# Design review: a nanobody against a DUF4240 domain

The target was a DUF4240 domain-containing protein from Paenibacillaceae.

Target sequence: MYKFFWRITKYDPTNRIKGVYKNEEWTSISEVGKVFSAEKFLLEHYLETESLYVTAINLIMNENNLNTIQVVDLEKYYFDVEKAEFHSIYTDEMKSVYNSVKNGDHIPVYELKLLSQLILREKIWCKFQSREMFVHFGFDYYMYIGSVKECNDSLIKISSSGLFVESFESPYLEE

Starting nanobody, numbered sequentially along the chain: EVQLVESGGGVVQPGGSLRLSCVASRIDIIYHRMAWYRQTPGNQRDWLATITSSGNTIYADSVKGRFTVSRDNAKNTVYLQMNSLRPEDTALYYCRDGYAGYWGQGTLVTVSS

Computed backbone of the complex, before any changes:
Amino acid sequence: MYKFFWRITKYDPTNRIKGVYKNEEWTSISEVGKVFSAEKFLLEHYLETESLYVTAINLIMNENNLNTIQVVDLEKYYFDVEKAEFHSIYTDEMKSVYNSVKNGDHIPVYELKLLSQLILREKIWCKFQSREMFVHFGFDYYMYIGSVKECNDSLIKISSSGLFVESFESPYLEE
Amino acid sequence: EVQLVESGGGVVQPGGSLRLSCVASRIDIIYHRMAWYRQTPGNQRDWLATITSSGNTIYADSVKGRFTVSRDNAKNTVYLQMNSLRPEDTALYYCRDGYAGYWGQGTLVTVSS
Repeated sequence: MYKFFWRITKYDPTNRIKGVYKNEEWTSISEVGKVFSAEKFLLEHYLETESLYVTAINLIMNENNLNTIQVVDLEKYYFDVEKAEFHSIYTDEMKSVYNSVKNGDHIPVYELKLLSQLILREKIWCKFQSREMFVHFGFDYYMYIGSVKECNDSLIKISSSGLFVESFESPYLEE
Repeated sequence: EVQLVESGGGVVQPGGSLRLSCVASRIDIIYHRMAWYRQTPGNQRDWLATITSSGNTIYADSVKGRFTVSRDNAKNTVYLQMNSLRPEDTALYYCRDGYAGYWGQGTLVTVSS
């Protein structure tokens, strides 16, 4: 039974008023090249944030002593790497994981990293689930994690990295 | 090119209802999760609801119990039924495909007393 629930995102909660986020910020890799707050959004900025999200998942997995996690509610689209914008960030390993992953698979941490990157880039959708924890993804670069453990050491590292940790139940628990 | 076209917006009194439609073309949405958003001037688009390819629905707290998302795959269409409308629901409403990230022009909903 999960006891702790978080929303872990790049969005500073002090910029939220009555549930509405007020700052102009990017929400998708598809916005690379656009201007936000007078600064051009670059691919390197995107990749830095993506790495923080993936690291957050790994930290909480490690604190729960997990080496594998189950893929559930998998939604695959046709994805042609050769036609993708920024095709150089889609490695042969990512394409292999994309093609081989099936709903219900138990995957190791290494494949979870690759699959998380694909999810955050909106090329595939799924949840990660185990008895100990879950990871859910929403639109607009939102991530929700639940855990049986409080994971204080992980939360400190996540917060120090520049992400915001809020106590928040995943809206995807009601599926 | 892929297009999402929202319709069904209009002017309604507080407590009223509206049904929005989002028709997709040049993309078959049967296998895609779809979402509804709204936007007020000067703010980011605000996520409201998601419907998965299998028909499961997820709602933001601000609309839970008042809004219902549904899909008709034969018509390549997603709907948002909005009940118990409030002045703060006044916004431009968009749908979004979870694969391509396309947005339409939106449909305006005005809730005025």

All structures and outcomes described here are a structural model's predictions, unverified by experiment.

## The loops facing target E75, Y77 and E122

The first variant was S53F, in CDR2, where the binder's serine only grazed target E75. Incorporating S53F was predicted to reduce affinity, and the starting design remained the current lead. The model could not place the variant reliably, so its contacts were unknown. A phenyl ring may have been too bulky for this spot.

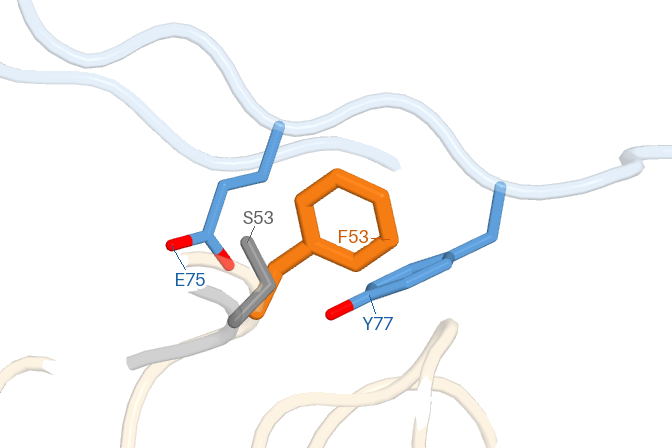
S53F near target E75 and Y77, with the old side chain in gray, the new one in orange and target residues in blue. Only one of the repeated predictions is pictured each time, with dashes for its possible hydrogen bonds; the text goes by what most predictions agree on, which may be fewer bonds.

Y31N replaced a CDR1 tyrosine that lay in slight contact with target E75 and Y77. It came out as a predicted upgrade to binding and became the current lead. The asparagine brushed the same residues, plus target K76. Elsewhere, binder N56 gained a hydrogen bond to target E174 and binder A100 settled against target E122, while binder N43 lost its bond to target K22. The contacts at position 31 itself did not explain the gain.

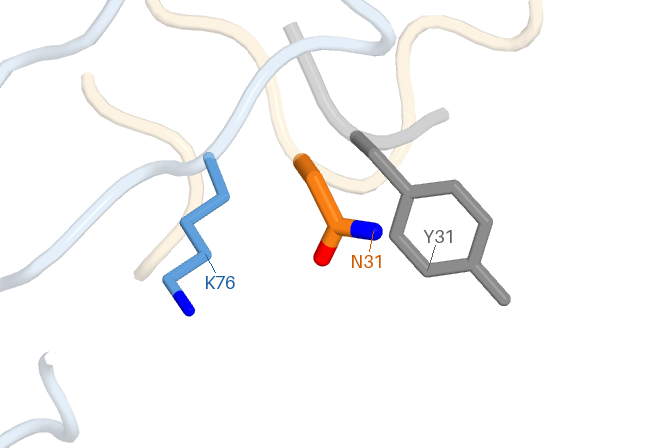
Y31N beside target K76.

G98N added a side chain in CDR3, at a glycine that lightly touched target Y77, E122 and F139. With this edit, expected affinity fell sharply, and the glycine was kept. No trustworthy complex emerged. Glycine fits tight spaces and adopts backbone angles that other residues resist, and the loop may have needed either property.

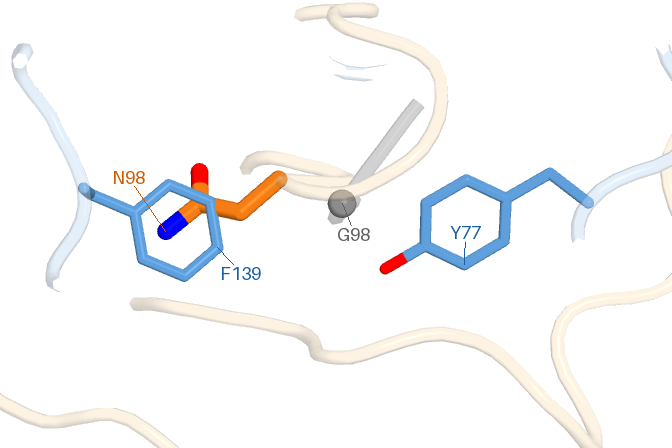
G98N laid onto the earlier design's pose, with target Y77 and F139.

G101A changed another CDR3 glycine, this one at the fringe of the interface by target S30. Once it was made, the modeled binder gripped more loosely than the current lead, so it was dropped. The alanine made only glancing contact with target S28, S30 and E122. Binder Y99 gained a hydrogen bond and packing with target Y78, but binder T52 and A100 lost their packing with target W125 and E122, respectively. The added methyl group may have nudged the loop out of its preferred shape.

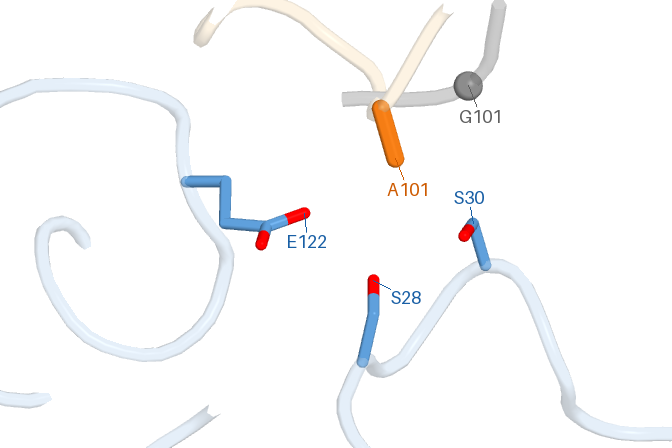
G101A with target S28, S30 and E122.

## Around target Y172, W125, F139 and E75

I58S altered a CDR2 isoleucine that rested against target P171 and Y172. The computed verdict was beneficial, and the variant became the current lead. The serine still met target Y172 and added a hydrogen bond to the backbone of target P171. Binder W47 now also leaned on that proline, binder T50 hydrogen-bonded to target Y172, and binder N43 recovered its bond to target K22. Binder R33 and A100 gave up some packing. The hydroxyl probably helped by engaging polar groups that isoleucine could not.

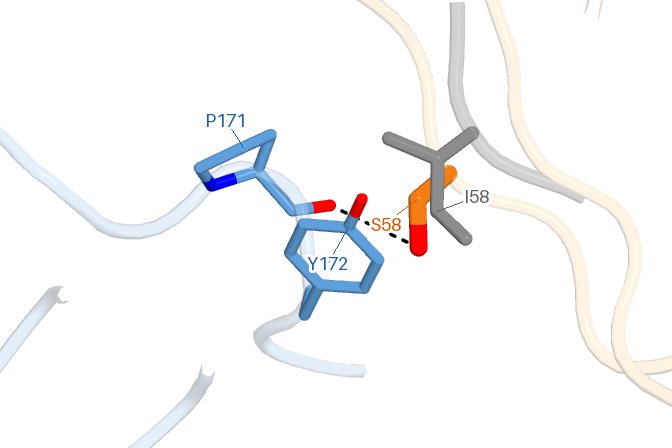
I58S with target P171 and Y172.

R33H replaced a CDR1 arginine that lay against target W125 and F139 and hydrogen-bonded through its backbone to target E75. When it was modeled, the complex was severely destabilized, and the edit was discarded. The variant had no dependable binding position. Histidine is shorter than arginine and mostly uncharged, so it probably could not both cover the aromatic rings and complement the nearby acid.

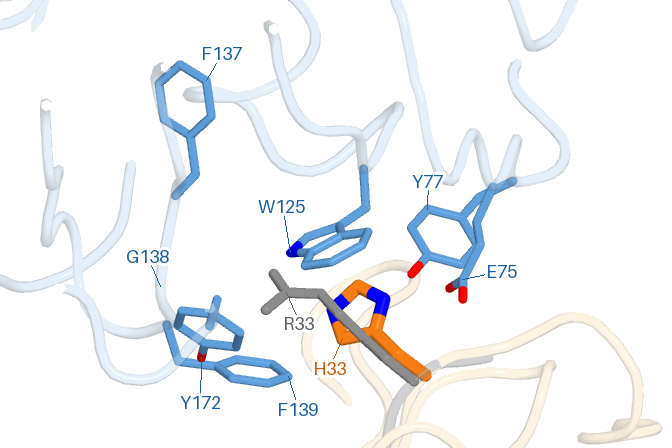
R33H among target residues including E75, W125 and F139.

S53T returned to binder S53, which in the current lead nestled against target E75 and hydrogen-bonded to it through both backbone and side chain. Incorporating S53T was predicted to lower affinity, so serine stayed. Threonine kept all of those contacts, but binder R33 lost its backbone bond to target E75. Even one extra methyl group seemed enough to disturb the arrangement around this glutamate.

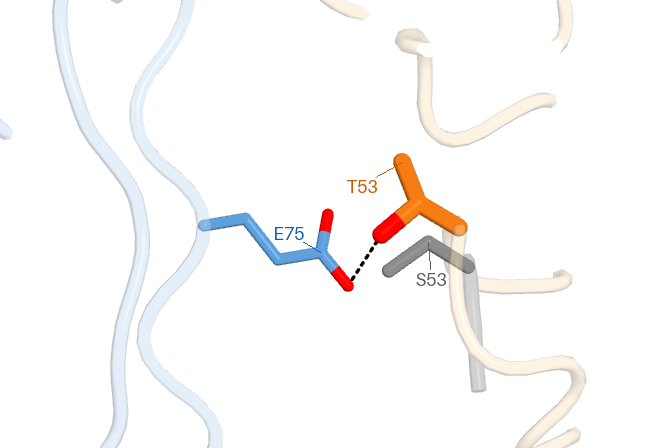
S53T against target E75.

D97W put a large aromatic residue into CDR3, where the aspartate had only skimmed target F139. This amounted to a major downgrade in predicted binding and was not carried forward. The tryptophan lay against target Y77, and the whole binder shifted. Binder R33 formed salt bridges to target E75 and E175, and binder Y99 bonded through its backbone to target Y77. However, binder T50 lost its hold on target Y172, and binder Q44 left target E24. Accommodating the ring apparently cost more than the new contacts repaid.

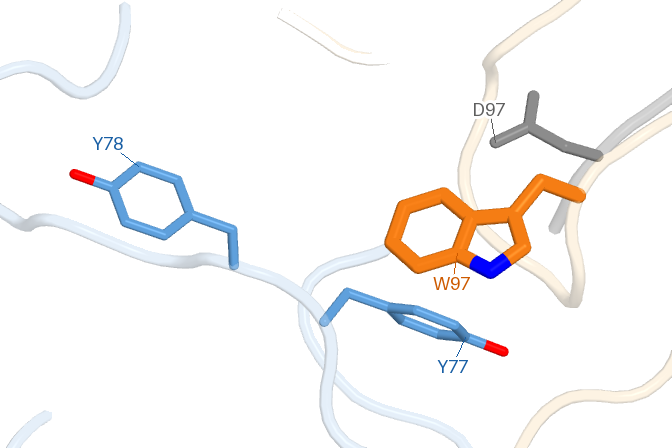
D97W with target Y77 and Y78.

R33I tried a branched hydrocarbon in place of the arginine that contacted target E75, W125 and F139. Under this edit, computed affinity dropped steeply, and the current lead stood. Again the model found no convincing way to dock the binder. Taken with R33H, this suggested that neither a ring nor hydrophobic bulk could replace arginine's reach and positive charge.

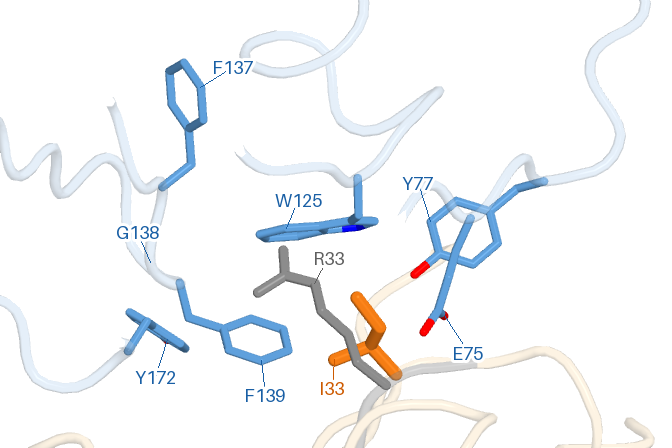
R33I among target residues including E75, W125 and F139.

## CDR2 and the target's acidic rim

Y59F removed the hydroxyl from a CDR2 tyrosine that was in marginal contact with target P171. Once it was made, the binder was predicted to hold the target more tightly, and this variant became the current lead. The phenylalanine was just as peripheral, and the only other change was that binder Q44 lost contact with target E24. The contacts offered no explanation for the improvement.

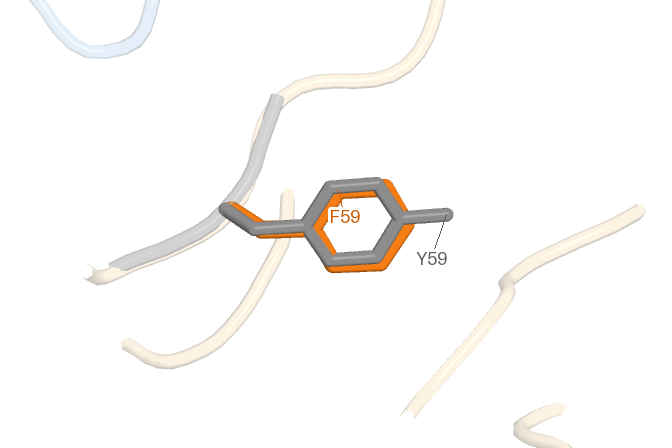
Y59F, with no target residue close enough to be drawn.

S53Y placed a phenol ring at the binder serine that made two hydrogen bonds to target E75. The modeled verdict was strongly detrimental, and serine was retained. Tyrosine kept the backbone bond and the packing but lost the side-chain bond. Binder R33 also lost its backbone bond to target E75, and binder D46 left target V20. New contacts from binder W47 to target F139 and from binder T52 to target E75 did not compensate. All three replacements at position 53 were larger than serine, which pointed to limited room.

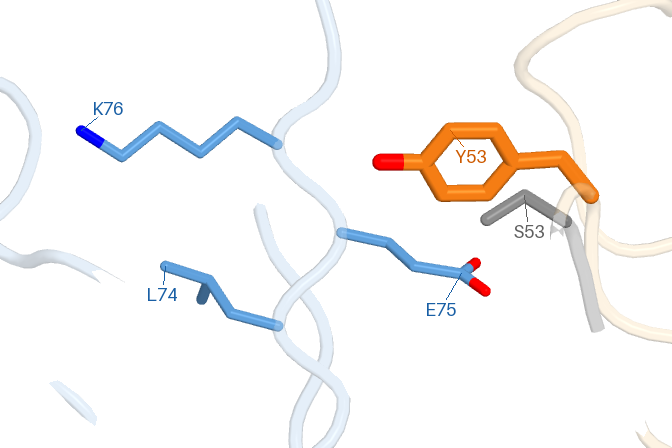
S53Y with target L74, E75 and K76.

N56K introduced a positive charge in CDR2, where the asparagine by now only brushed target D73 and E174. When it was modeled, the complex was stabilized, and the variant took over as the current lead. The lysine formed a salt bridge with target D73 and lay along target E175. Binder R33 gained a salt bridge to target E75, binder S58 a hydrogen bond to target E175, and binder Q44 contact with target E24. Hydrogen bonds to target N23 and Y172 were lost, as was binder T52's packing with target W125. A long cationic side chain likely suited this cluster of acids.

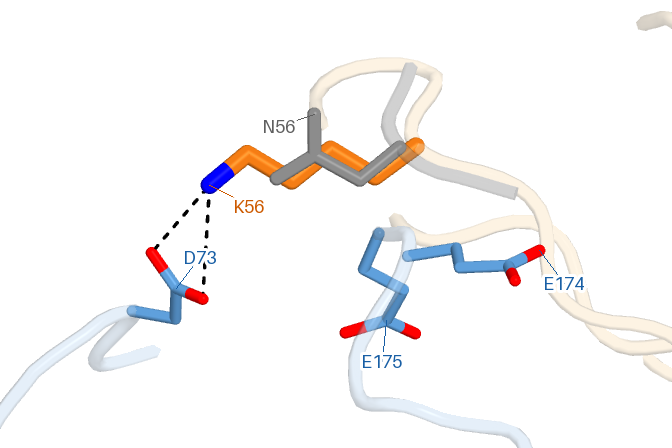
N56K with target D73, E174 and E175.

S58Y enlarged the binder serine that touched target Y172 and hydrogen-bonded to target E175. Incorporating it left predicted affinity essentially unaltered, and the current lead was kept. The tyrosine covered target P171 and Y172 and hydrogen-bonded to target K127 and E174. Binder T50 and T52 regained their contacts with target Y172 and W125, but binder R33 lost its salt bridge to target E75 and binder K56 came away from target E175. The gains and losses appeared to cancel.

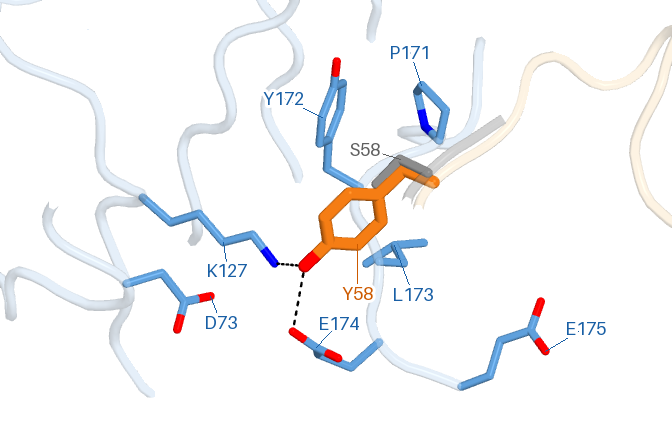
S58Y with target residues including K127, P171, Y172 and E174.

## Facing target E122, F139 and Y172

R96S shortened a CDR3 arginine that formed a salt bridge with target E122 and lay against target F139. The model treated it as a severe downgrade to binding, and it was rejected. No credible pose was obtained. Serine has neither the charge nor the length for those interactions, so the edit probably removed a central anchor.

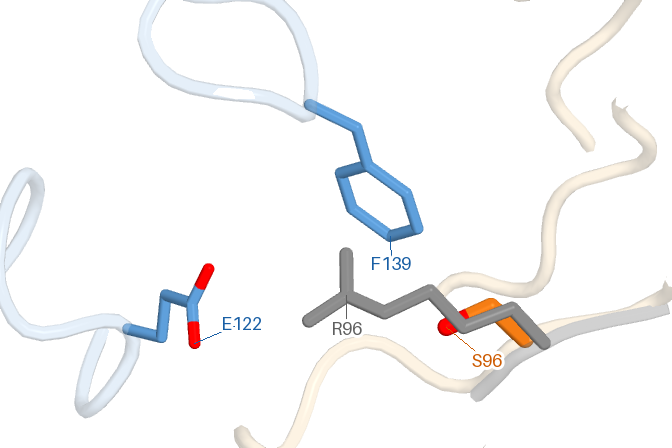
R96S with target E122 and F139.

S58L put a purely hydrophobic side chain at the binder serine beside target Y172 and E175. With this edit, expected affinity decreased greatly, so serine remained. Leucine sat against target P171 and Y172 but could not hydrogen-bond. Binder R96 gained a salt bridge to target D140, while binder R33 lost its bridge to target E75, and binder Q44 and W47 lost packing with target E24 and Y172. Since serine outperformed isoleucine and leucine, and tyrosine matched it, a hydroxyl seemed to matter more here than size.

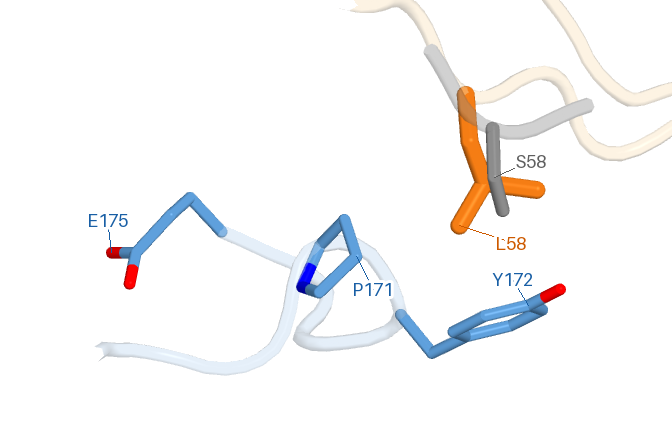
S58L with target P171, Y172 and E175.

## What the target wants from a binder

The best design overall carried Y31N/N56K/I58S/Y59F. Its predicted binding was far better than that of the start, and its interface was modeled with confidence.

Final sequence: EVQLVESGGGVVQPGGSLRLSCVASRIDIINHRMAWYRQTPGNQRDWLATITSSGKTSFADSVKGRFTVSRDNAKNTVYLQMNSLRPEDTALYYCRDGYAGYWGQGTLVTVSS

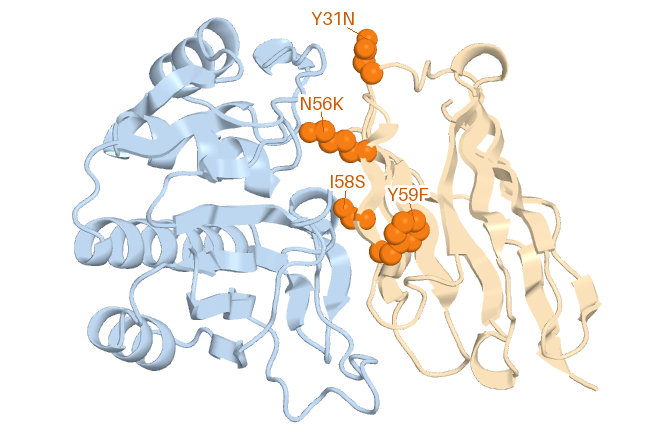
The whole final complex, with the target in pale blue, the binder in pale orange and the side chains that differ from the start as orange spheres.

The predictions favored a binder that surrounded the target's aromatic residues while pairing with the acids around them. Binder R33 and R96 did both, contacting target F139 and forming salt bridges with target E75 and E122, respectively. Both are best kept as arginine. Binder A35, W47 and T50 completed the cover over target F139, while binder H32 and Y99 met target Y77. Binder Y37 bonded to target D140, and binder K64 paired with target E174. None of these six was varied.

In CDR2, the predictions favored a small serine at 53 for target E75, a lysine at 56 for target D73, and a hydroxyl-bearing residue at 58 beside target Y172. Asparagine at 31 and phenylalanine at 59 were also preferred, for reasons that remained unclear.

The predictions argued against extra bulk at binder position 53, purely aliphatic side chains at 58, tryptophan at 97, and replacing the glycines at 98 and 101. Slight contact with the target was no guarantee that a position could accept a larger residue.